# Nanobody substitutions against a RelE/ParE family toxin

The starting design was a 126-residue nanobody (VHH) modelled against the helices and strands of its target, a bacterial RelE/ParE family toxin from a type II toxin-antitoxin system. All structures and binding outcomes here were computed, and none came from an assay.

Target: MSLRLRITRRAAAQIETAAAWWMQHRPLAPHAFTDDLEAAFDLLLRQPGAGTPIANVPLVGVRRLNLGRIRYYLYYRAQQKELVVLALWHTSRRGLPPL

Starting binder: EVQLLESGGGEVQPGGSLRLSCAASGFILLINAMSWYRQAPGKQREWVSTIIQVGSTYYAESVKGRFTISRDNAKNTLYLQMSSLRAEDTAVYYCAAIRAPEEDPDIEDESDYDYWGQGTLVTVKP

Computed backbone of the complex, before any changes:
Amino acid sequence: MSLRLRITRRAAAQIETAAAWWMQHRPLAPHAFTDDLEAAFDLLLRQPGAGTPIANVPLVGVRRLNLGRIRYYLYYRAQQKELVVLALWHTSRRGLPPL
Amino acid sequence: EVQLLESGGGEVQPGGSLRLSCAASGFILLINAMSWYRQAPGKQREWVSTIIQVGSTYYAESVKGRFTISRDNAKNTLYLQMSSLRAEDTAVYYCAAIRAPEEDPDIEDESDYDYWGQGTLVTVKP
């Protein structure tokens, strides 16, 4: 059995906000956001170590994956049988999202 | 604001096929659990099928092997391909969603669902 995907309420809200913004402001690439996010979930469920480790946070094992085309970082951790999505954060923002 | 809009219903002969669609707006299918429910005249609404955020699919025993749930995340649209239709499949079919669910939501419990469409009627002639 592969890892199970879990998305925190905070991350889900961030994803929904980003998706809405993308639909409004990137009409020439209407599918890029959902395509790239789906591909990221597929990749991380198979290769949870693909992202970069993040230091200086209270949670152990936090990593982020750079979604370069849509310009977001996806923050997550893998533990036992779960892949937990913690945040979606625009690459232009300073610092770390709340985790 | 979240809206679910079903389409594709109609009349069909026994053994026939239909494809239902549910266009979603105001949220994205990718991170939510999506289901079809149906309600025959005079009966309780019953669960038909669910697809969860990583693509796993689940079916009521009465439709297993005949119905296929699928989604197109890019079009934000849920589908139900129905084949080998029978008179007992006659019902109003509803699209429903559980917003950002736990790993193992109770997909057969109507009260767990946050959003519902208005339904599309499927009639299988006797």

Residues were numbered sequentially, without an antibody scheme. The binder's CDR1 formed a hydrophobic patch: Ile28 lay against target Ala19, Leu30 against target Leu37, Glu38 and Phe41, and Ile31 among target Ile7, Ala12, Ile15, Glu16 and Phe41. In CDR2, Gln53 and Val54 met target Leu5, with Val54 also reaching target Leu45. Arg99 in CDR3 formed a salt bridge with target Glu16. From the framework, Asn73 hydrogen-bonded to target Glu38 and Ala74 rested on target His31.

## 1. Binder positions 33 and 103

Adding tyrosine in place of Ala33 and arginine in place of Glu103 was predicted to tighten binding, and this candidate became the reference, the design to build on. Position 33 in CDR1 had no stable contact before or after, while position 103 in CDR3 went from grazing target Arg4 to grazing Arg6. Elsewhere, binder Leu30 reached target Thr34 and framework Arg71 gained a salt bridge with target Glu38, so the benefit may have been indirect.

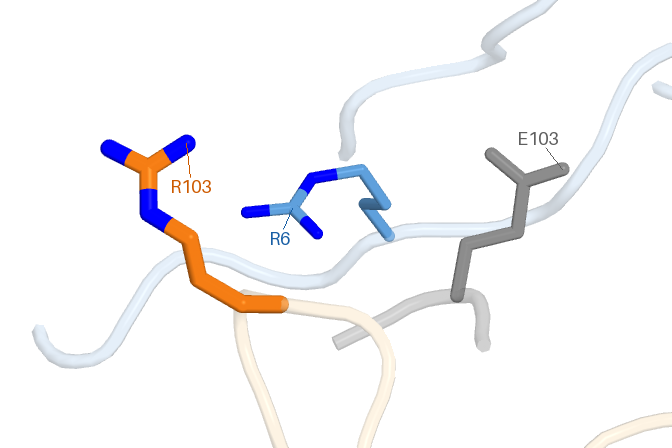
Arginine (orange) in place of Glu103 (gray) near target Arg6 (blue), with the old binder laid onto the new pose. Here and below, any dashes link polar atoms that lie close in one sampled model; only those that persist from model to model count as bonds in the text.

## 2. Binder position 28

With valine in place of Ile28, predicted binding held about steady, and the reference was kept. The shorter side chain touched target Glu16 instead of Ala19, while binder Ile31 lost its contact with that glutamate, perhaps an even trade.

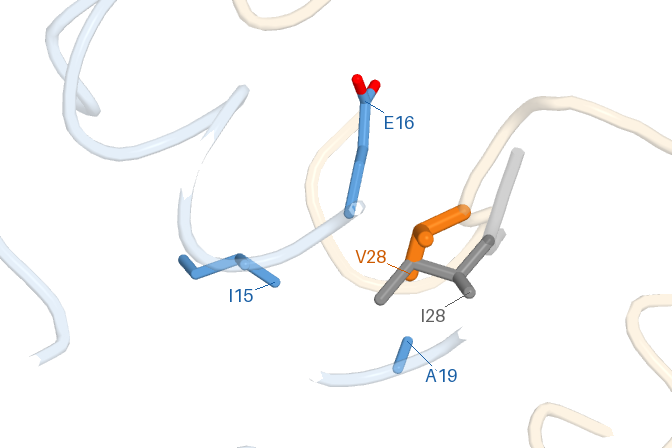
Valine in place of Ile28, with target Ile15, Glu16 and Ala19.

## 3. Binder positions 27 and 31

Introduced together, arginine in place of Phe27 and tryptophan in place of Ile31 gave a far lower predicted affinity. Phe27 had only brushed target Glu16, whereas Ile31 had nestled among target residues including Ile7, Ile15 and Phe41. The candidate could not be placed reliably. Tryptophan may have been too large for that hollow, though the arginine could also have contributed.

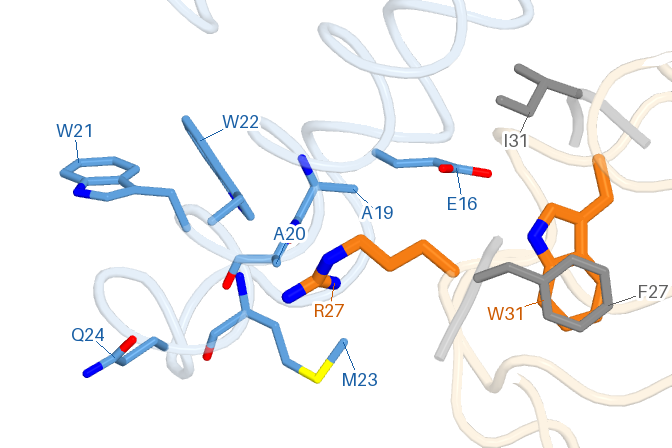
Tryptophan in place of Ile31 and arginine in place of Phe27, laid onto the earlier pose near target Glu16 and Ala19 through Gln24.

## 4. Binder positions 102, 103 and 104

The predicted effect of phenylalanine in place of Glu102, glutamate in place of Arg103 and glutamate in place of Asp104 was favorable, making this candidate the reference. Glu102 had touched target Thr8 and held Arg9 by a salt bridge and a hydrogen bond. Phe102 instead lay along target Arg6, Ile7 and Thr8, with a backbone hydrogen bond to Arg6.

The restored Glu103 stayed peripheral, and Glu104 kept the aspartate's salt bridge to target Arg4. A closer fit along the target strand was a plausible cause, although no substitution was isolated.

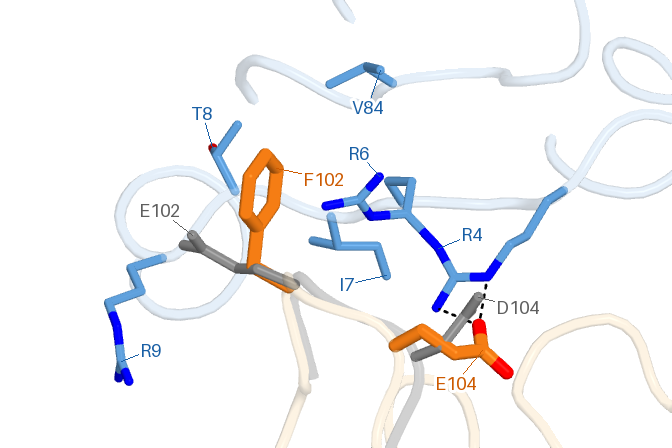
Phenylalanine in place of Glu102 and glutamate in place of Asp104, with target Arg4 and Arg6 through Arg9.

## 5. Binder positions 53, 54 and 103

With phenylalanine in place of Gln53, isoleucine in place of Val54 and asparagine in place of Glu103, the nanobody was expected to bind far less avidly. Phe53 kept target Leu5 and added Ile7 and Phe41, Ile54 kept target Leu45 but lost Leu5, and Asn103 hydrogen-bonded to target Arg6. These mostly richer contacts did not explain the drop.

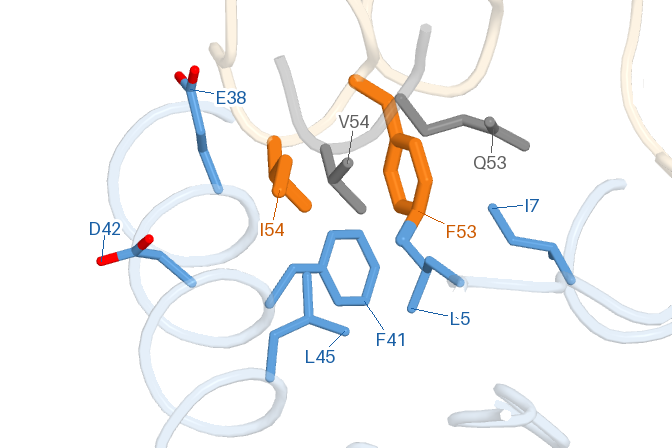
Phenylalanine in place of Gln53 and isoleucine in place of Val54, with target Leu5, Ile7, Phe41 and Leu45.

## 6. Binder position 54

Adding tyrosine in place of Val54 was predicted to weaken binding. Valine had spanned target Leu5 and Leu45, while the ring lay against Phe41, Asp42 and Leu45 and hydrogen-bonded to Asp42. Both this position and binder Gln53 lost target Leu5, suggesting that the added bulk eased CDR2 off the strand.

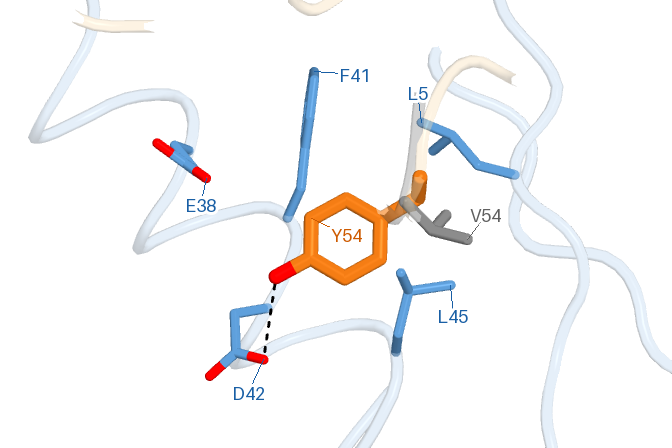
Tyrosine in place of Val54, with target Leu5, Phe41, Asp42 and Leu45.

## 7. Binder positions 101 and 103

With valine in place of Pro101 and asparagine in place of Glu103, modelled binding weakened. Both positions only skimmed the target before and after. Between them, however, Phe102 stopped packing against target Arg6 and Ile7 and met Val84, which pointed to a less suitable loop shape.

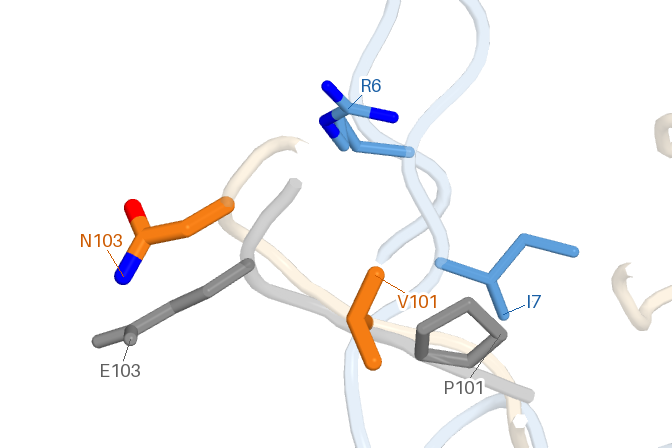
Valine in place of Pro101 and asparagine in place of Glu103, with target Arg6 and Ile7.

## 8. Binder position 33

Introduced alone, leucine in place of Tyr33 lowered the predicted affinity. Although the tyrosine had lacked a partner in candidate 1, it hydrogen-bonded to target Arg4 in the current reference. Leucine, with no polar side-chain group, made no lasting contact, so the missing bond was a likely cause.

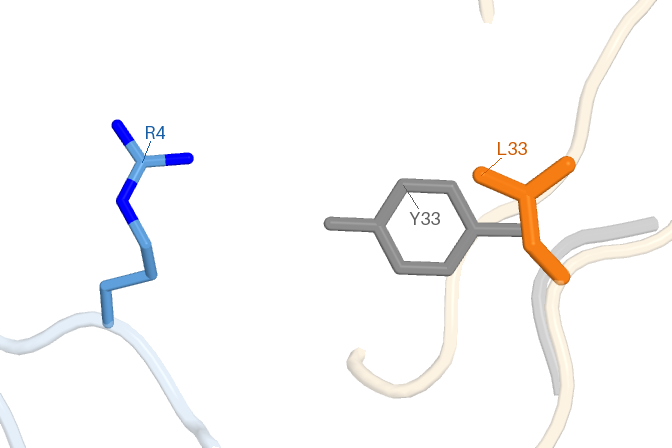
Leucine in place of Tyr33, with target Arg4.

## 9. Binder positions 30, 100 and 104

The computed effect of threonine in place of Leu30, serine in place of Ala100 and glutamine in place of Glu104 was severely detrimental. No dependable pose emerged. In the reference, Leu30 had covered target Leu37, Glu38 and Phe41, Ala100 had grazed target Ile7 and Ala12, and Glu104 had paired with target Arg4. Losing hydrophobic surface and a charge together may have loosened separate anchors.

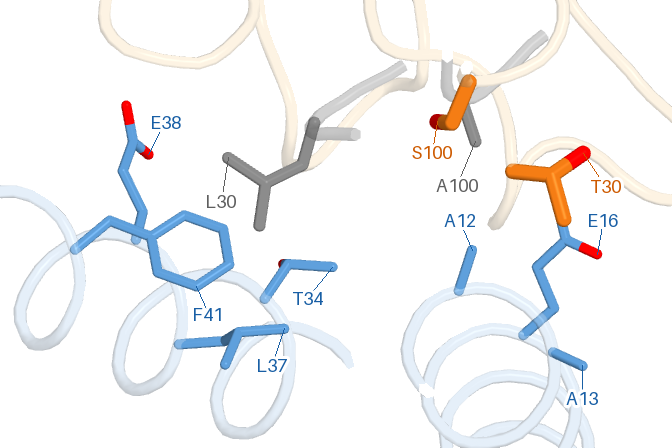
Threonine in place of Leu30 and serine in place of Ala100, laid onto the earlier pose near target Ala12, Leu37, Glu38 and Phe41.

## 10. Binder positions 31 and 104

With leucine in place of Ile31 and phenylalanine in place of Glu104, the candidate was predicted to bind much less avidly. Leu31 retained target Ala12, Ile15 and Glu16 but lost Ile7 and Phe41, hinting that branching mattered even at equal size. Phe104 lay against target Arg4, Arg6 and Glu82 but could not replace the salt bridge to Arg4. Either loss could have driven the result.

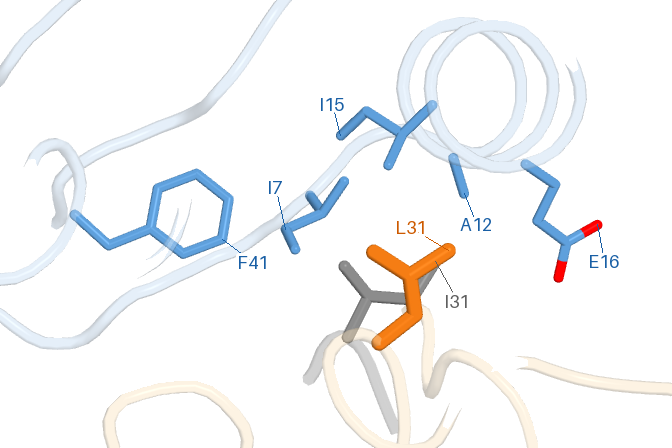
Leucine in place of Ile31, with target Ile7, Ala12, Ile15, Glu16 and Phe41.

## 11. Binder positions 102 and 104

Adding leucine in place of Phe102 and tryptophan in place of Glu104 was expected to make binding weaker. Leu102 preserved the backbone hydrogen bond to target Arg6, but its packing moved from Arg6, Ile7 and Thr8 to Arg9. Trp104 touched target Arg4 without complementing its charge. The backbone bond alone was apparently not enough to maintain the CDR3 fit.

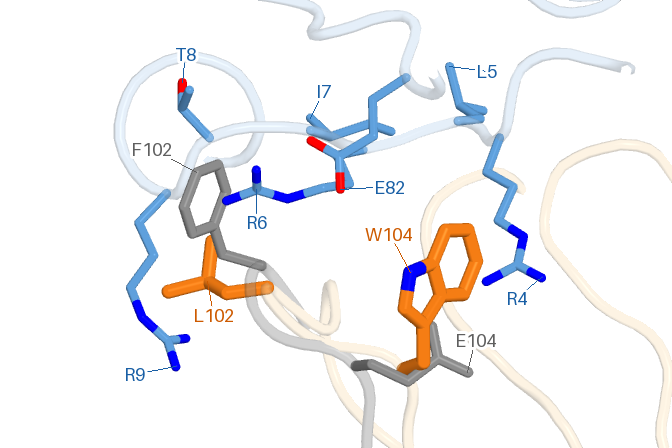
Leucine in place of Phe102 and tryptophan in place of Glu104, with target Arg4 through Arg9 and Glu82.

## 12. Binder position 54

With leucine in place of Val54, predicted binding declined. Leucine still reached target Leu5 and Leu45, but binder Gln53 lost its hold on Leu5. As with tyrosine, a larger side chain seemed to displace its neighbor.

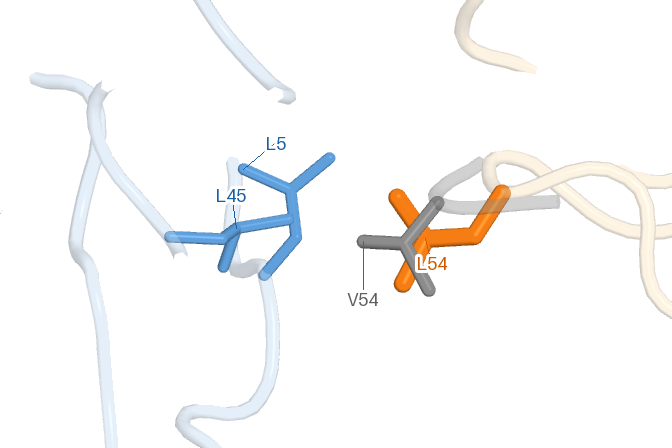
Leucine in place of Val54, with target Leu5 and Leu45.

## 13. Binder positions 33 and 54

Introduced as a pair, phenylalanine in place of Tyr33 and tyrosine in place of Val54 sharply reduced the computed affinity. Lacking the hydroxyl, Phe33 lost the hydrogen bond to target Arg4. Tyr54 kept target Leu5 and Leu45 and also touched Asp42, this time without a hydrogen bond. The drop exceeded that with Tyr54 alone, which suggested a useful role for the Tyr33 hydroxyl.

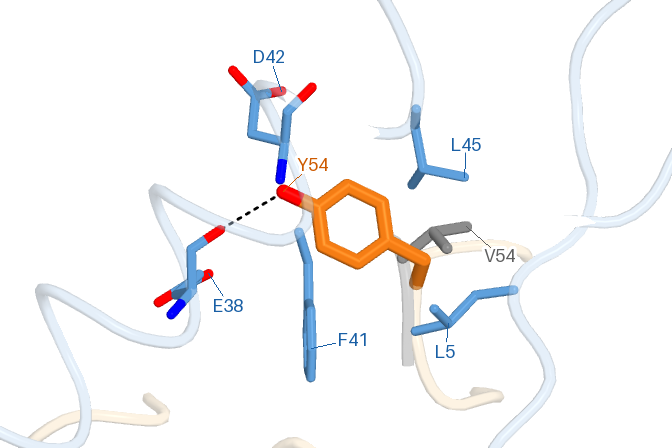
Tyrosine in place of Val54, with target Leu5, Asp42 and Leu45.

## 14. Binder position 101

The predicted effect of isoleucine in place of Pro101 was strongly detrimental. A glancing contact shifted from target Ile7 to Arg6, binder Phe102 lost target Ile7, and binder Val54 gained target Phe41. Proline restricts the backbone, so its value probably lay in shaping CDR3 more than in touching the target.

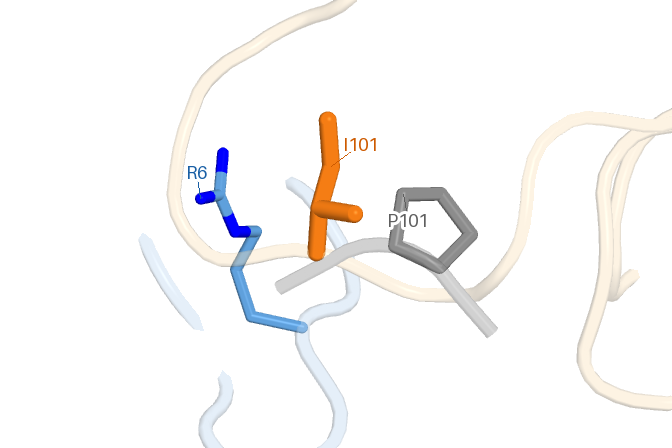
Isoleucine in place of Pro101, with target Arg6.

## 15. Binder position 101

With valine in place of Pro101, the nanobody was expected to bind less avidly. Valine brushed target Arg6 instead of Ile7, and binder Phe102 no longer packed against that arginine. This substitution from candidate 7 was thus unfavorable by itself, and each replacement of the proline had disturbed the adjacent phenylalanine.

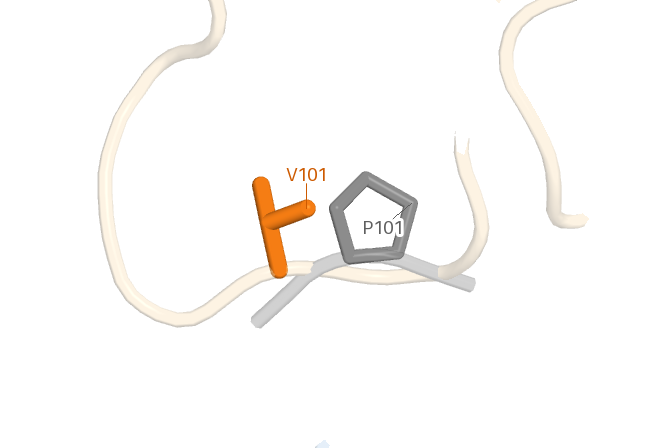
Valine in place of Pro101, with no target residue close enough to draw.

## 16. Binder positions 54, 102 and 104

Adding tyrosine in place of Val54, tryptophan in place of Phe102 and glutamine in place of Glu104 made modelled binding far weaker. Tyr54 traded target Leu5 for a hydrogen bond to Asp42. Trp102 moved to target Arg9 and lost the backbone bond to Arg6, while neutral Gln104 let go of target Arg4. A new hydrogen bond from binder Asn32 to target Glu16 apparently could not offset this retreat from the strand.

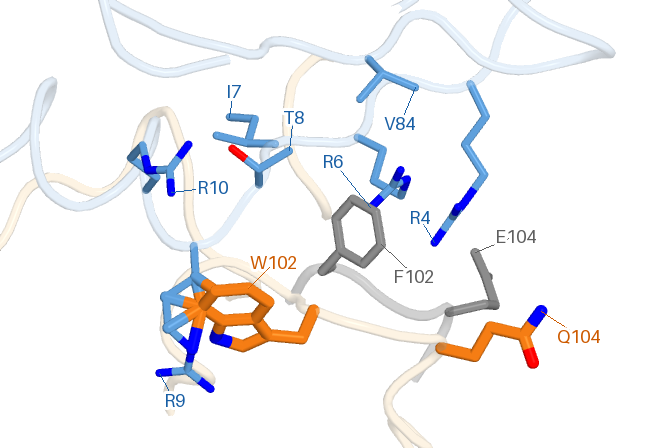
Tryptophan in place of Phe102 and glutamine in place of Glu104, with target Arg4 and Arg6 through Arg10.

## 17. Binder positions 30, 99 and 103

With threonine in place of Leu30, glutamate in place of Arg99 and serine in place of Glu103, predicted binding fell steeply. The pose was too uncertain to assign contacts. Reversing the charge at position 99 would have set an acid against its former partner, target Glu16, and threonine offered less hydrophobic surface for target Leu37 and Phe41. Both seemed likelier causes than replacing the peripheral Glu103.

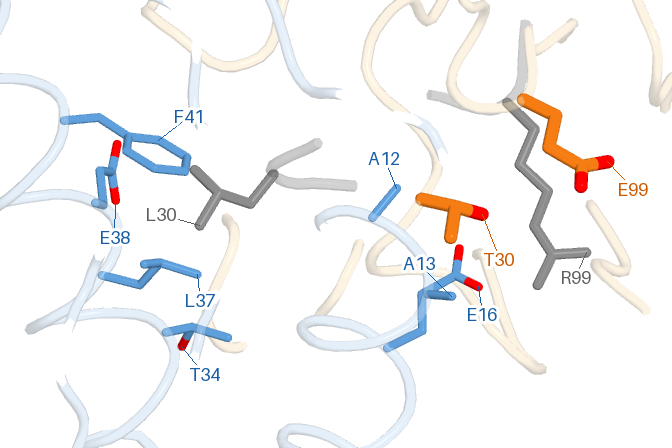
Threonine in place of Leu30 and glutamate in place of Arg99, laid onto the earlier pose near target Glu16, Leu37, Glu38 and Phe41.

## 18. Binder positions 30, 54 and 104

Introduced together, isoleucine in place of Leu30, isoleucine in place of Val54 and aspartate in place of Glu104 compromised the predicted affinity. Ile30 lost target Phe41, Ile54 kept valine's partners, and Asp104 formed salt bridges with target Arg6 as well as Arg4. Binder Arg99 also came close to target Arg9. Lost packing and like-charge repulsion may have outweighed the added bridge.

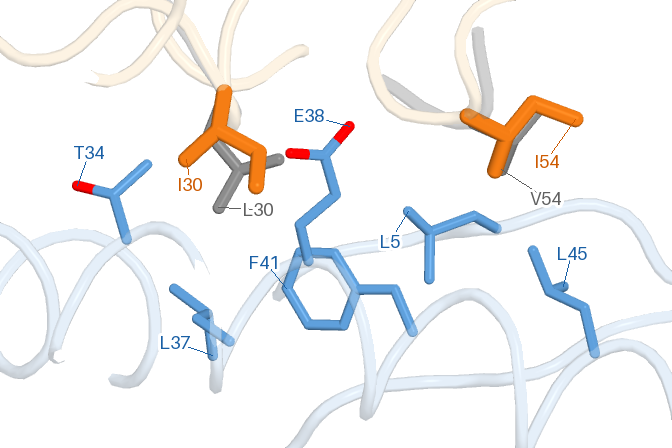
Isoleucine in place of both Leu30 and Val54, with target Leu5, Leu37, Glu38, Phe41 and Leu45.

## 19. Binder position 54

The effect of aspartate in place of Val54 on predicted binding was favorable, and this candidate became the reference. Aspartate stayed against target Leu5, gave up Leu45 and formed no new polar bond, so the contacts did not explain the gain. Its small size was at least consistent with the poorer showing of leucine and tyrosine.

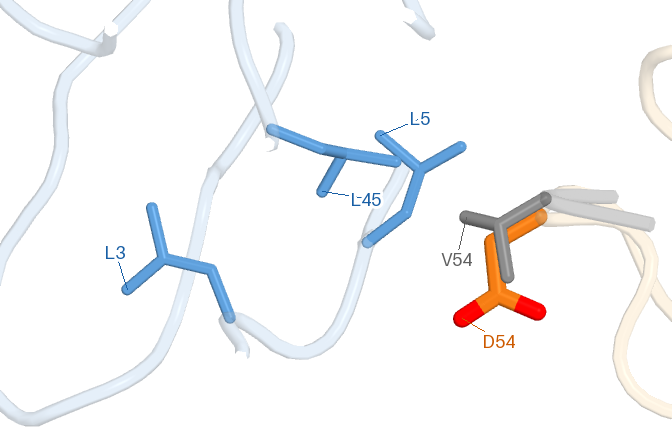
Aspartate in place of Val54, with target Leu3, Leu5 and Leu45.

## The final design and what the target wants

Candidate 19 was the best overall, predicted to bind far better than the starting design. It carried tyrosine in place of Ala33, aspartate in place of Val54, phenylalanine in place of Glu102 and glutamate in place of Asp104, and its interface was modelled with confidence.

Final binder: EVQLLESGGGEVQPGGSLRLSCAASGFILLINYMSWYRQAPGKQREWVSTIIQDGSTYYAESVKGRFTISRDNAKNTLYLQMSSLRAEDTAVYYCAAIRAPFEEPDIEDESDYDYWGQGTLVTVKP

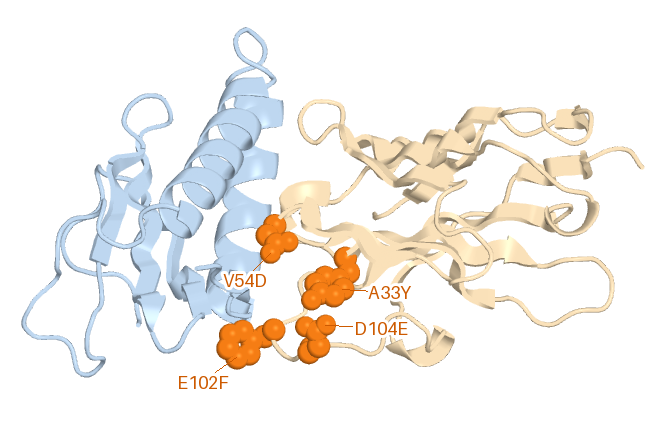
The final complex, with the target pale blue, the binder pale orange and side chains that differ from the start as orange spheres.

Against the target's helices, the predictions favored closely fitted aliphatic side chains in CDR1: leucine at 30 and isoleucine at 31, both reaching target Phe41. Every candidate that altered either fared worse, though always alongside other substitutions. Binder position 28 accepted isoleucine or valine.

Along the target's strand, they favored phenylalanine at binder position 102, with its backbone bond to target Arg6, and proline at 101, probably to position it. They also favored complementary charges, with Arg99 facing target Glu16 and an acid at 104 facing target Arg4. Tyrosine was preferred at 33, although its bond to target Arg4 was not among the final design's contacts. In CDR2, the preferred pairing was Gln53 with a compact residue at 54, aspartate above valine, both against target Leu5.

The predictions argued against extra bulk at binder positions 31, 53 and 54, replacing Pro101, and removing the charges at 99 or 104, with the clearest evidence at 54 and 101, where single substitutions were compared. Added contacts were no guarantee of tighter predicted binding, especially when they came at the expense of a neighbor's fit.